How do you grip a protein surface where greasy side chains lie among charges of both signs? That was the problem posed by a PqqD family protein from Sulfolobaceae, whose strands and loops presented valines and phenylalanines alongside lysines and glutamates. Covering such a surface can pay well, but any charge that loses its water needs a partner in return.

Here is the target, possibly a single domain of the protein: MELKKRIKLKEEKFGVVVFDTETEKVFVTNNIGKEIIEKLKEGKNLNQIVDELVKEYEEDSEQIRKDVNEFIEQLKKMDLVKE

The starting binder was this antibody Fv: VH: DVQLQESGPSLVKPSQTLSLTCSVTGDSSNIPAWSWIRKFPGNRLEYMGYVFPYDLTDYNPSLKSRISITRDTSKNQYYLDLNSVTTEDTATYYCANRKLEYWGQGTLVTVSA VL: DIVLTQSPATLSVTPGNSVSLSCRASQSVGSKLHWYQQKSHESPRLLIKAASTLVSGIPSRFSGSGSGTDFTLSINSVETEDFGMYFCQQSLDDIGTFGGGTKLEIK

Predicted starting complex, target first:
């Protein structure tokens, strides 16, 4: 799974701004979403992303998995990732 | 519909900064990104760059760090600054949306000593 | 850079006849090729987007075809208001490039 080439990213202190150059839609995410996007850019899959966030935040792994899944599904719904 | 109008000086001296304003009127609610294009003598067109929300920009590599495109959404205005101009920057300057569907009427800027 | 080469540079036509204008890309742009008209003392006007989609409000005598590297703008039964410059532009790159133009003039 990886981000589509048509998107542009601007990293900010609050998170990241995502611009779809085809649809001209913009969305903004917080620093957790920014971390997920960074790991996608590194070529990591869903399980790797979840495992790393669980270690980093020492939080309930099921909640982190749920939050990551919801974010990835939002990216898929917006057609911003490819398999 | 949407209308665009360029404004600014028609004469700029070499080494100075060329500064232009694009004023947008009408319904622009579905147009998030705005661009500048120029037409040189001899009918060559060049896409200069664009700006969209959160000041994200993309610029023509040929203009490198000389170009800045900014916005003031409260005034429905977009701006071009082109630094260190030479006579080769003499052109008609157009503002448009990023997808080049709506164009201003253009303004001729001459760079001359 | 993706270079767009338009031919011919000048095309003379008697009103009522049909013409075709060529745009060739140095590498494939898929269907991300757009056509503009610019008459004297006017701004460019978008005619055709995405190789073949006629823009709302543009007369149906205009049509576009092609994909990849070879594109054609066709004008069926040229009218006197059609004379002027025609440019192609590619949007495969985020900052796209224009062709050098074809001048359509009265024969």
């Amino acid at each position: 799974m990886e981000l589509k080439k048509r998107i542009k990213l601007k990293e900010e202190k609050f998170g990241v701004v995502v611009f779809d150059t085809e649809t001209e839609k913009v969305f903004v995410t917080n620093n957790i979403g920014k971390e997920i996007i960074e790991k996608l850019k590194e070529g990591k899959n869903l399980n790797q992303i979840v495992d790393e966030l669980v270690k980093e935040y020492e939080e309930d792994s099921e909640q982190i998995r749920k939050d990551v899944n919801e974010f990835i599904e939002q990216l898929k719904k917006m057609d911003l990732v490819k398999e | 519909d949407v209308q665009l109008q360029e404004s600014g000086p028609s004469l700029v001296k070499p080494s100075q900064t060329l500064s232009l304003t694009c004023s947008v009127t009408g319904d622009s609610s579905n147009i998030p990104a705005w661009s500048w294009i120029r037409k040189f003598p001899g009918n060559r067109l060049e896409y200069m760059g664009y700006v969209f929300p959160y000041d994200l920009t993309d610029y023509n590599p040929s203009l490198k760090s000389r170009i800045s495109i900014t916005r003031d959404t409260s005034k429905n205005q977009y701006y071009l600054d082109l630094n260190s101009v030479t006579t080769e920057d003499t052109a008609t300057y157009y503002c448009a949306n990023r997808k080049l569907e709506y164009w201003g009427q253009g303004t001729l800027v001459t760079v001359s000593a | 850079d993706i270079v767009l080469t338009q031919s011919p540079a000048t095309l003379s036509v008697t009103p009522g006849n049909s013409v075709s204008l060529s745009c060739r890309a140095s590498q494939s742009v898929g269907s991300k090729l757009h056509w503009y008209q610019q008459k004297s003392h006017e701004s460019p006007r978008l005619l055709i987007k995405a190789a073949s989609t006629l823009v709302s409000g543009i007369p149906s005598r205009f049509s576009g075809s092609g994909s990849g590297t070879d594109f054609t703008l066709s004008i069926n039964s040229v009218e006197t208001e059609d004379f002027g410059m025609y440019f192609c532009q590619q949007s495969l790159d985020d900052i796209g490039t224009f062709g050098g133009g074809t001048k359509l003039e009265i024969k």

Every structure and binding outcome I describe was computed, and none was measured. HC and LC mark the binder's heavy and light chains, each numbered sequentially. A script chose the substitutions and made each variant from the best design so far, which I'll call the template.

We begin with HC Y54V+D55M+D58G: predicted binding went down sharply. All three positions lay in CDR-H2. In the template, HC Tyr54 hydrogen-bonded to the backbone of target Lys10 and rested against target Phe14, Val17, Val26 and Val28. HC Asp55 only grazed target Lys10, while HC Asp58 formed a salt bridge with target Lys8. The variant could not be placed reliably. Losing both a large ring and a charge pair was plausibly costly, but I can't divide the blame.

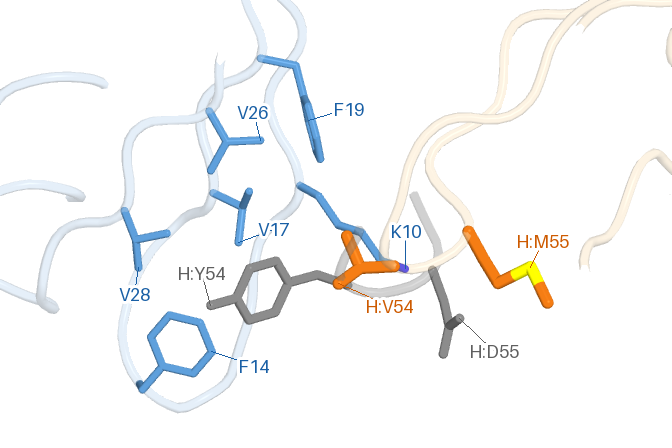
HC Y54V+D55M is shown with old side chains in gray, new ones in orange, and target residues, including Lys10, Phe14 and Val17, in blue. Dashes in these pictures mark polar contacts in a single prediction; some don't hold up in repeat predictions, and the text doesn't count them.

HC Y54I, on its own, weakened predicted binding to the target. No dependable bound structure emerged. Isoleucine is thoroughly hydrophobic, so I infer that the patch around target Phe14 and Val17 needed something more, perhaps tyrosine's reach, its flat face or its capacity to hydrogen-bond.

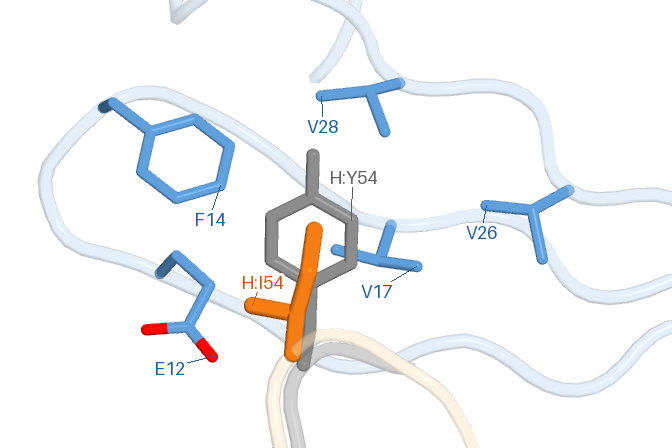
HC Y54I is shown with target Glu12, Phe14, Val17, Val26 and Val28.

Given HC P32Y+F52L+L56M, the variant was expected to roughly equal the template in binding. In CDR-H1, HC Tyr32 only brushed target Glu24, where proline had sat snugly. HC Leu52 kept phenylalanine's contact with target Phe19. HC Met56 extended beyond leucine's partner, target Lys10, to Lys8, Leu9, Val17 and Phe19, and HC Tyr50 picked up target Lys8. Gains and losses may have cancelled, and the template stayed.

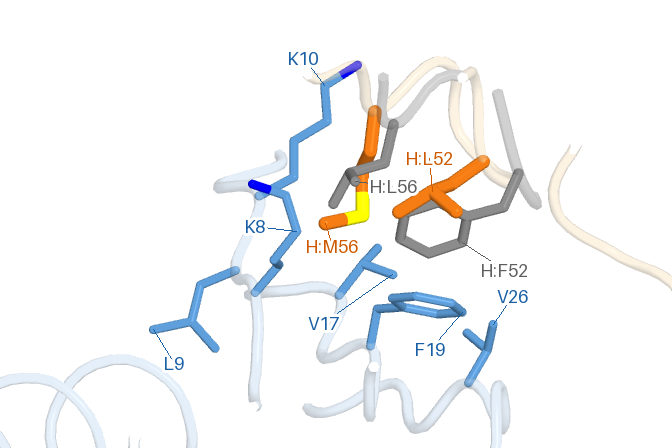
HC F52L+L56M is shown with target residues including Lys8, Lys10 and Phe19.

Next, HC L56D+R98H's lysine counterpart, that is, HC L56D+R98K + LC D94E: computed binding fell steeply. In the template's CDR-H3, HC Arg98 lay against target Phe19, hydrogen-bonded to the backbone of target Thr21 and paired with target Glu24. HC Leu56 leaned on target Lys10, and LC Asp94, in CDR-L3, paired with target Lys8. Two substitutions preserved charge while altering geometry, and the other made a greasy side chain acidic. With no trustworthy model of the complex, any could have been responsible.

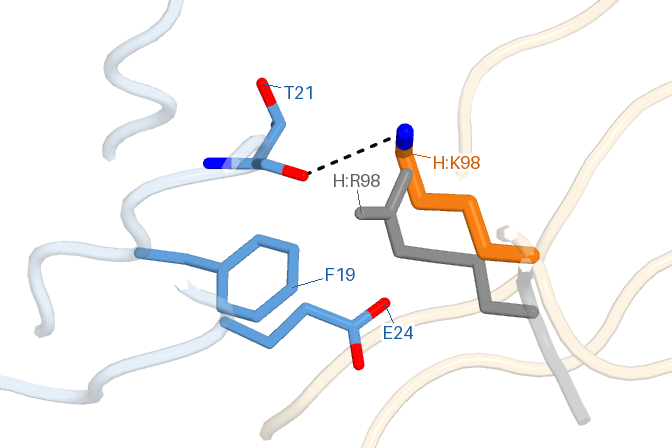
HC R98K is shown with target Phe19, Thr21 and Glu24.

HC Y54T greatly weakened modelled binding and left the binder's placement uncertain. Threonine has a hydroxyl, as tyrosine does, but it was probably too short both to cover the target's hydrophobic patch and to reach the backbone of target Lys10.

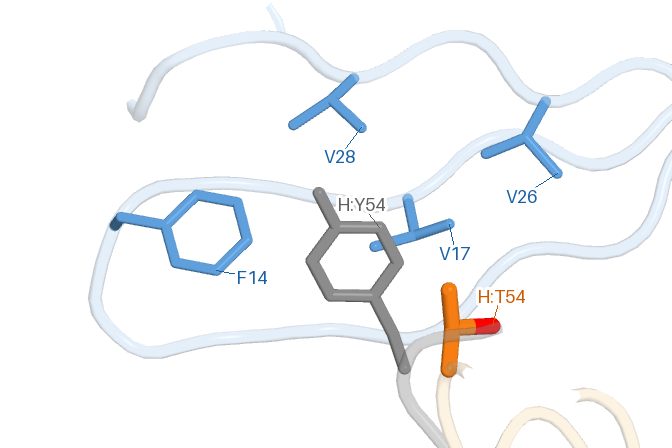
HC Y54T is shown with target Phe14, Val17, Val26 and Val28.

Given HC L56Y, the variant was expected to surpass the template in binding. Where leucine had met only target Lys10, tyrosine lay against target Lys8, Lys10 and Phe19. Remember that lysine is mostly a hydrocarbon stalk, which makes a good resting place for a ring. That broader contact apparently outweighed the loss of the salt bridge from HC Asp58 to target Lys8. Nearby, HC Phe52 gained target Glu24, and HC Arg98 let go of target Phe19. This variant became the template.

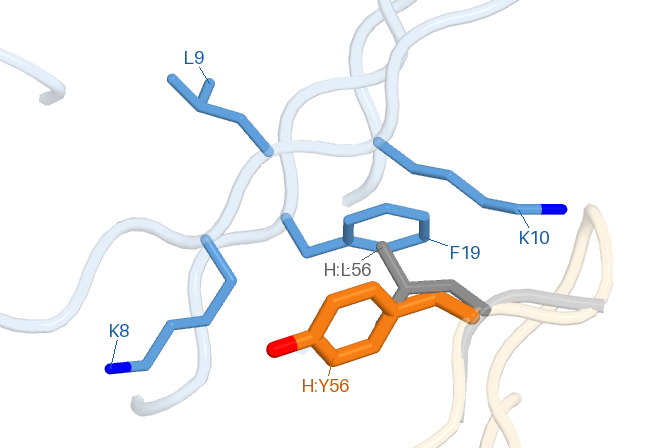
HC L56Y is shown with target Lys8, Leu9, Lys10 and Phe19.

Now HC A33Y+D55W + LC K32S: predicted binding dropped a long way. HC Ala33 and HC Asp55 had only skimmed target Glu24 and Lys10, respectively, while LC Lys32, in CDR-L1, had made a salt bridge with target Glu22. The variant found no convincing position on the target. Added bulk or lost charges might explain that, but these changes came together.

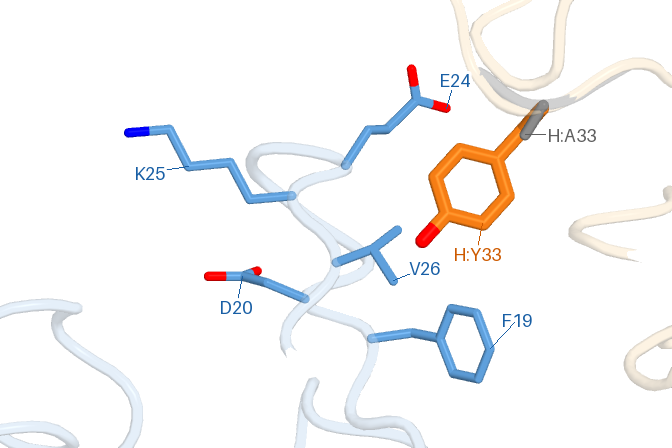
HC A33Y is laid onto the earlier design's pose, with target residues including Phe19, Glu24 and Val26.

HC R98D severely weakened predicted binding. Arginine had bonded to target Glu24 and the backbone of target Thr21. No reliable complex was obtained with aspartate, but a short, negative side chain would presumably forfeit both interactions and repel the glutamate.

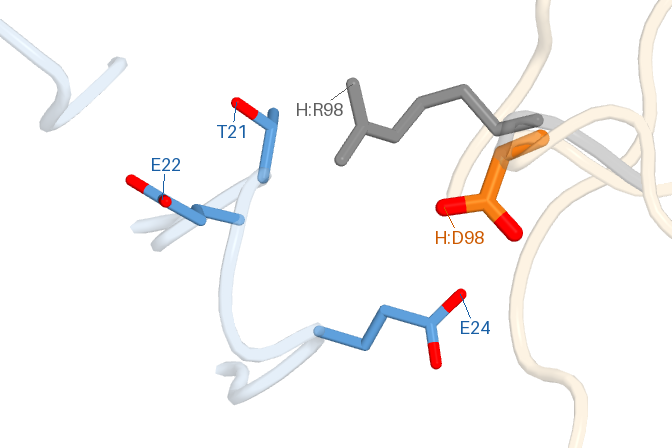
HC R98D is shown with target Thr21, Glu22 and Glu24.

With LC S91E, the variant was expected to bind about as well as the template. Neither serine nor glutamate at this CDR-L3 position made lasting contact with the target, so the new charge had no partner there. The salt bridge from LC Lys32 to target Glu22 disappeared at little apparent cost. The template was unchanged.

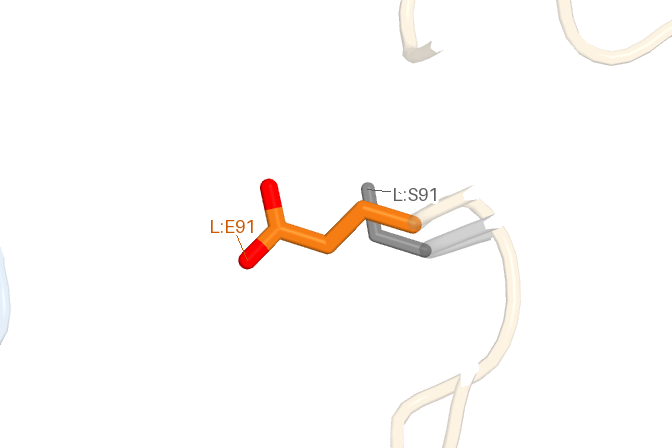
LC S91E is shown with no target residue close enough to draw.

Consider HC P32I+R98H + LC L92Y: computed binding went up. HC Ile32 rested on target Glu24, as proline had. HC His98 stayed against target Thr21, without arginine's backbone bond, and held target Glu24 by a hydrogen bond in place of the salt bridge. LC Tyr92, like leucine before it, had no consistent partner. Elsewhere, HC Phe52 reached target Thr21, and HC Lys99 lost its bond to the backbone of target Glu22. These contacts don't readily explain the gain, and no single substitution can claim it. All three entered the template.

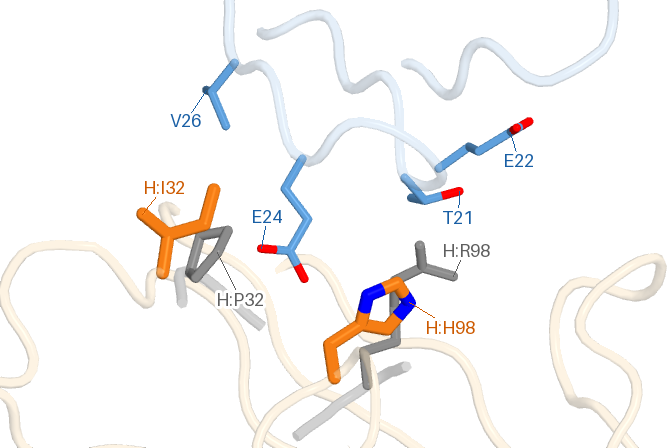
HC P32I+R98H is shown with target Thr21, Glu22, Glu24 and Val26.

HC F52H weakened predicted binding drastically. In the template, this CDR-H2 phenylalanine lay across target Phe19, Thr21 and Glu24, whereas the histidine variant had no well-defined binding mode. Since leucine had been tolerated here, admittedly alongside other substitutions, hydrophobic character probably mattered more than simply having a ring.

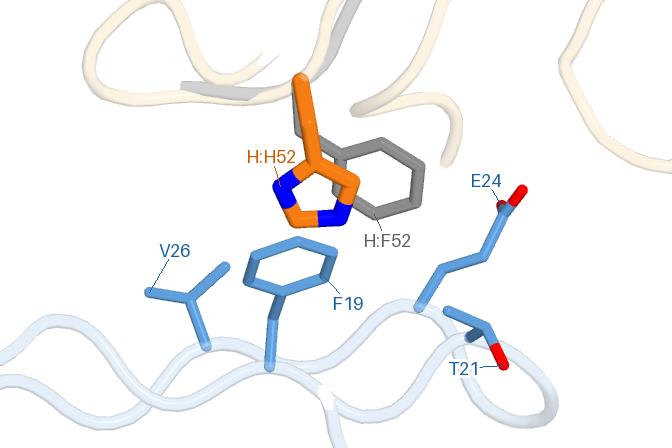
HC F52H is shown with target Phe19, Thr21, Glu24 and Val26.

Given LC S91E once more, the variant was expected to outdo the current template in binding. Serine had made no stable contact, but glutamate now formed a salt bridge and a backbone hydrogen bond with target Arg6. Next door, LC Tyr92 settled against target Lys5 and made a backbone hydrogen bond with it, while HC Lys99 regained its bond to target Glu22. So the same substitution behaved differently in a new background. Perhaps the intervening substitutions had helped CDR-L3 approach this target loop. The variant became the template.

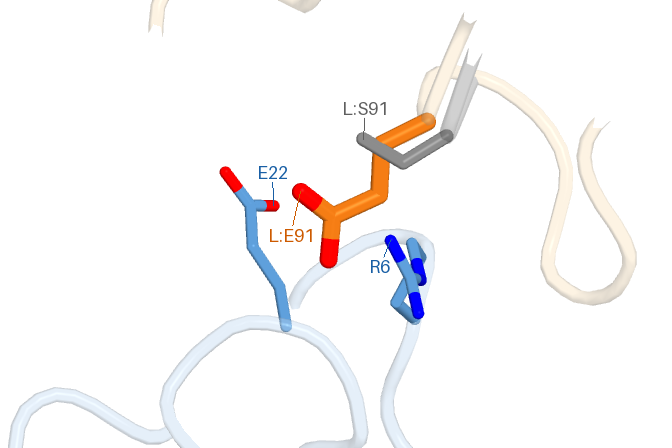
LC S91E is shown with target Arg6 and Glu22.

Then HC Y54R+Y56H+K99H: modelled binding went far down. The two HC tyrosines had covered the target's hydrophobic patch and neighbouring lysines, and HC Lys99 had engaged target Glu22 and Glu24. The variant's contacts could not be assigned with confidence. Arginine near target Lys10 might have been repelled, though the other substitutions could also have contributed.

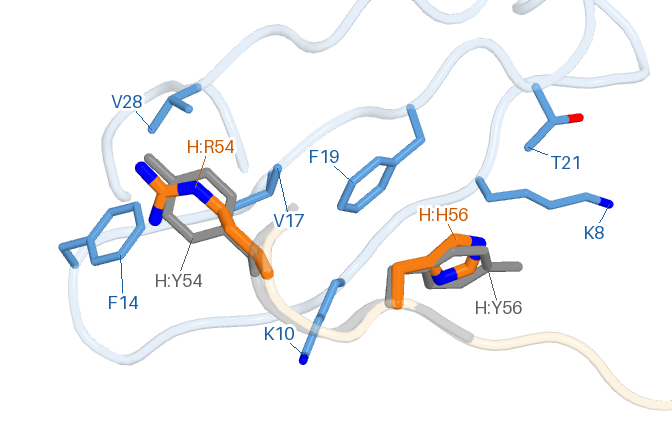
HC Y54R+Y56H is shown with target residues including Lys8, Lys10, Phe14 and Phe19.

LC D93E left predicted binding essentially unchanged. Either acid at this CDR-L3 position made only glancing contact with target Arg6, so the extra length seemed to buy nothing. LC Tyr92 lost its hydrogen bond with target Lys5, and the substitution was not kept.

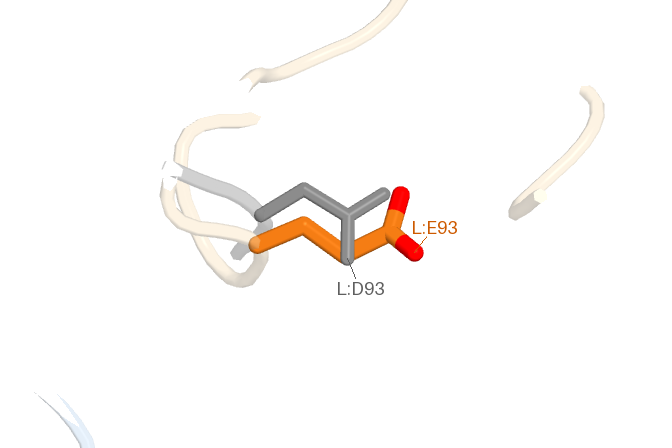
LC D93E is shown without target residues, none being near enough to draw.

Given HC D55W alone, the variant was expected to fall far short of the template in binding. Tryptophan, like aspartate, merely grazed target Lys10, so the contacts offer no explanation. One possibility is that aspartate supported the turn between HC Tyr54 and HC Tyr56, and another is that its charge complemented the target's nearby lysines.

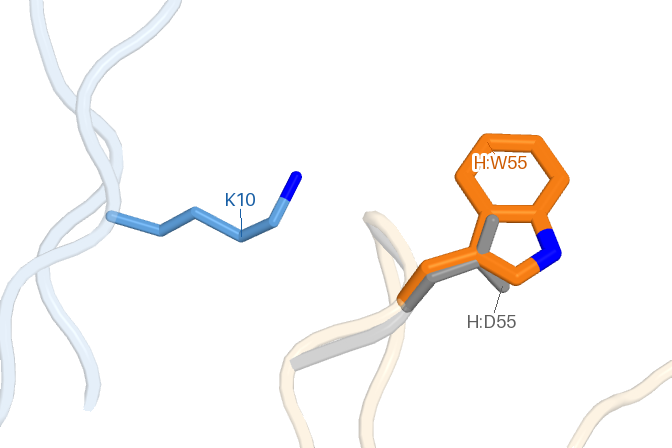
HC D55W is shown with target Lys10.

The best design overall therefore carried HC P32I+L56Y+R98H + LC S91E+L92Y. It was predicted to bind far better than the starting Fv, although confidence in its modelled interface was only moderate.

Here is its sequence: VH: DVQLQESGPSLVKPSQTLSLTCSVTGDSSNIIAWSWIRKFPGNRLEYMGYVFPYDYTDYNPSLKSRISITRDTSKNQYYLDLNSVTTEDTATYYCANHKLEYWGQGTLVTVSA VL: DIVLTQSPATLSVTPGNSVSLSCRASQSVGSKLHWYQQKSHESPRLLIKAASTLVSGIPSRFSGSGSGTDFTLSINSVETEDFGMYFCQQEYDDIGTFGGGTKLEIK

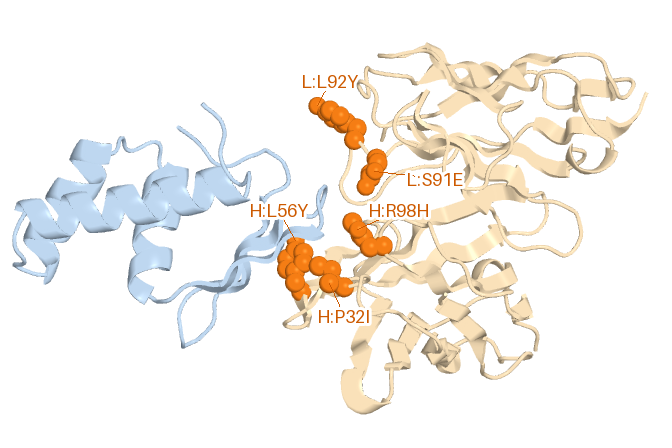
The whole final complex is shown with the target in pale blue, the binder in pale orange, and side chains that differ from the start as orange spheres.

So what did this target want? At the centre, the predictions favored a tyrosine at HC 54, covering target Phe14, Val17, Phe19 and Val28 while bonding to the backbone of target Lys10. Beside it they favored a hydrophobic residue at HC 52, against target Phe19, and another tyrosine at HC 56, along target Lys8 and Lys10.

Around that core, they favored complementary polar groups. Histidine at HC 98 and lysines at HC 99 and LC 32 met target Glu22 and Glu24. Acids at LC 91 and LC 94 met target Arg6, with LC Tyr92 against target Lys5, though the acid at LC 91 helped only in the later background.

The predictions argued against smaller branched residues at HC 54, a polar ring at HC 52, a negative charge at HC 98, and tryptophan in place of HC Asp55, however little that aspartate touched the target.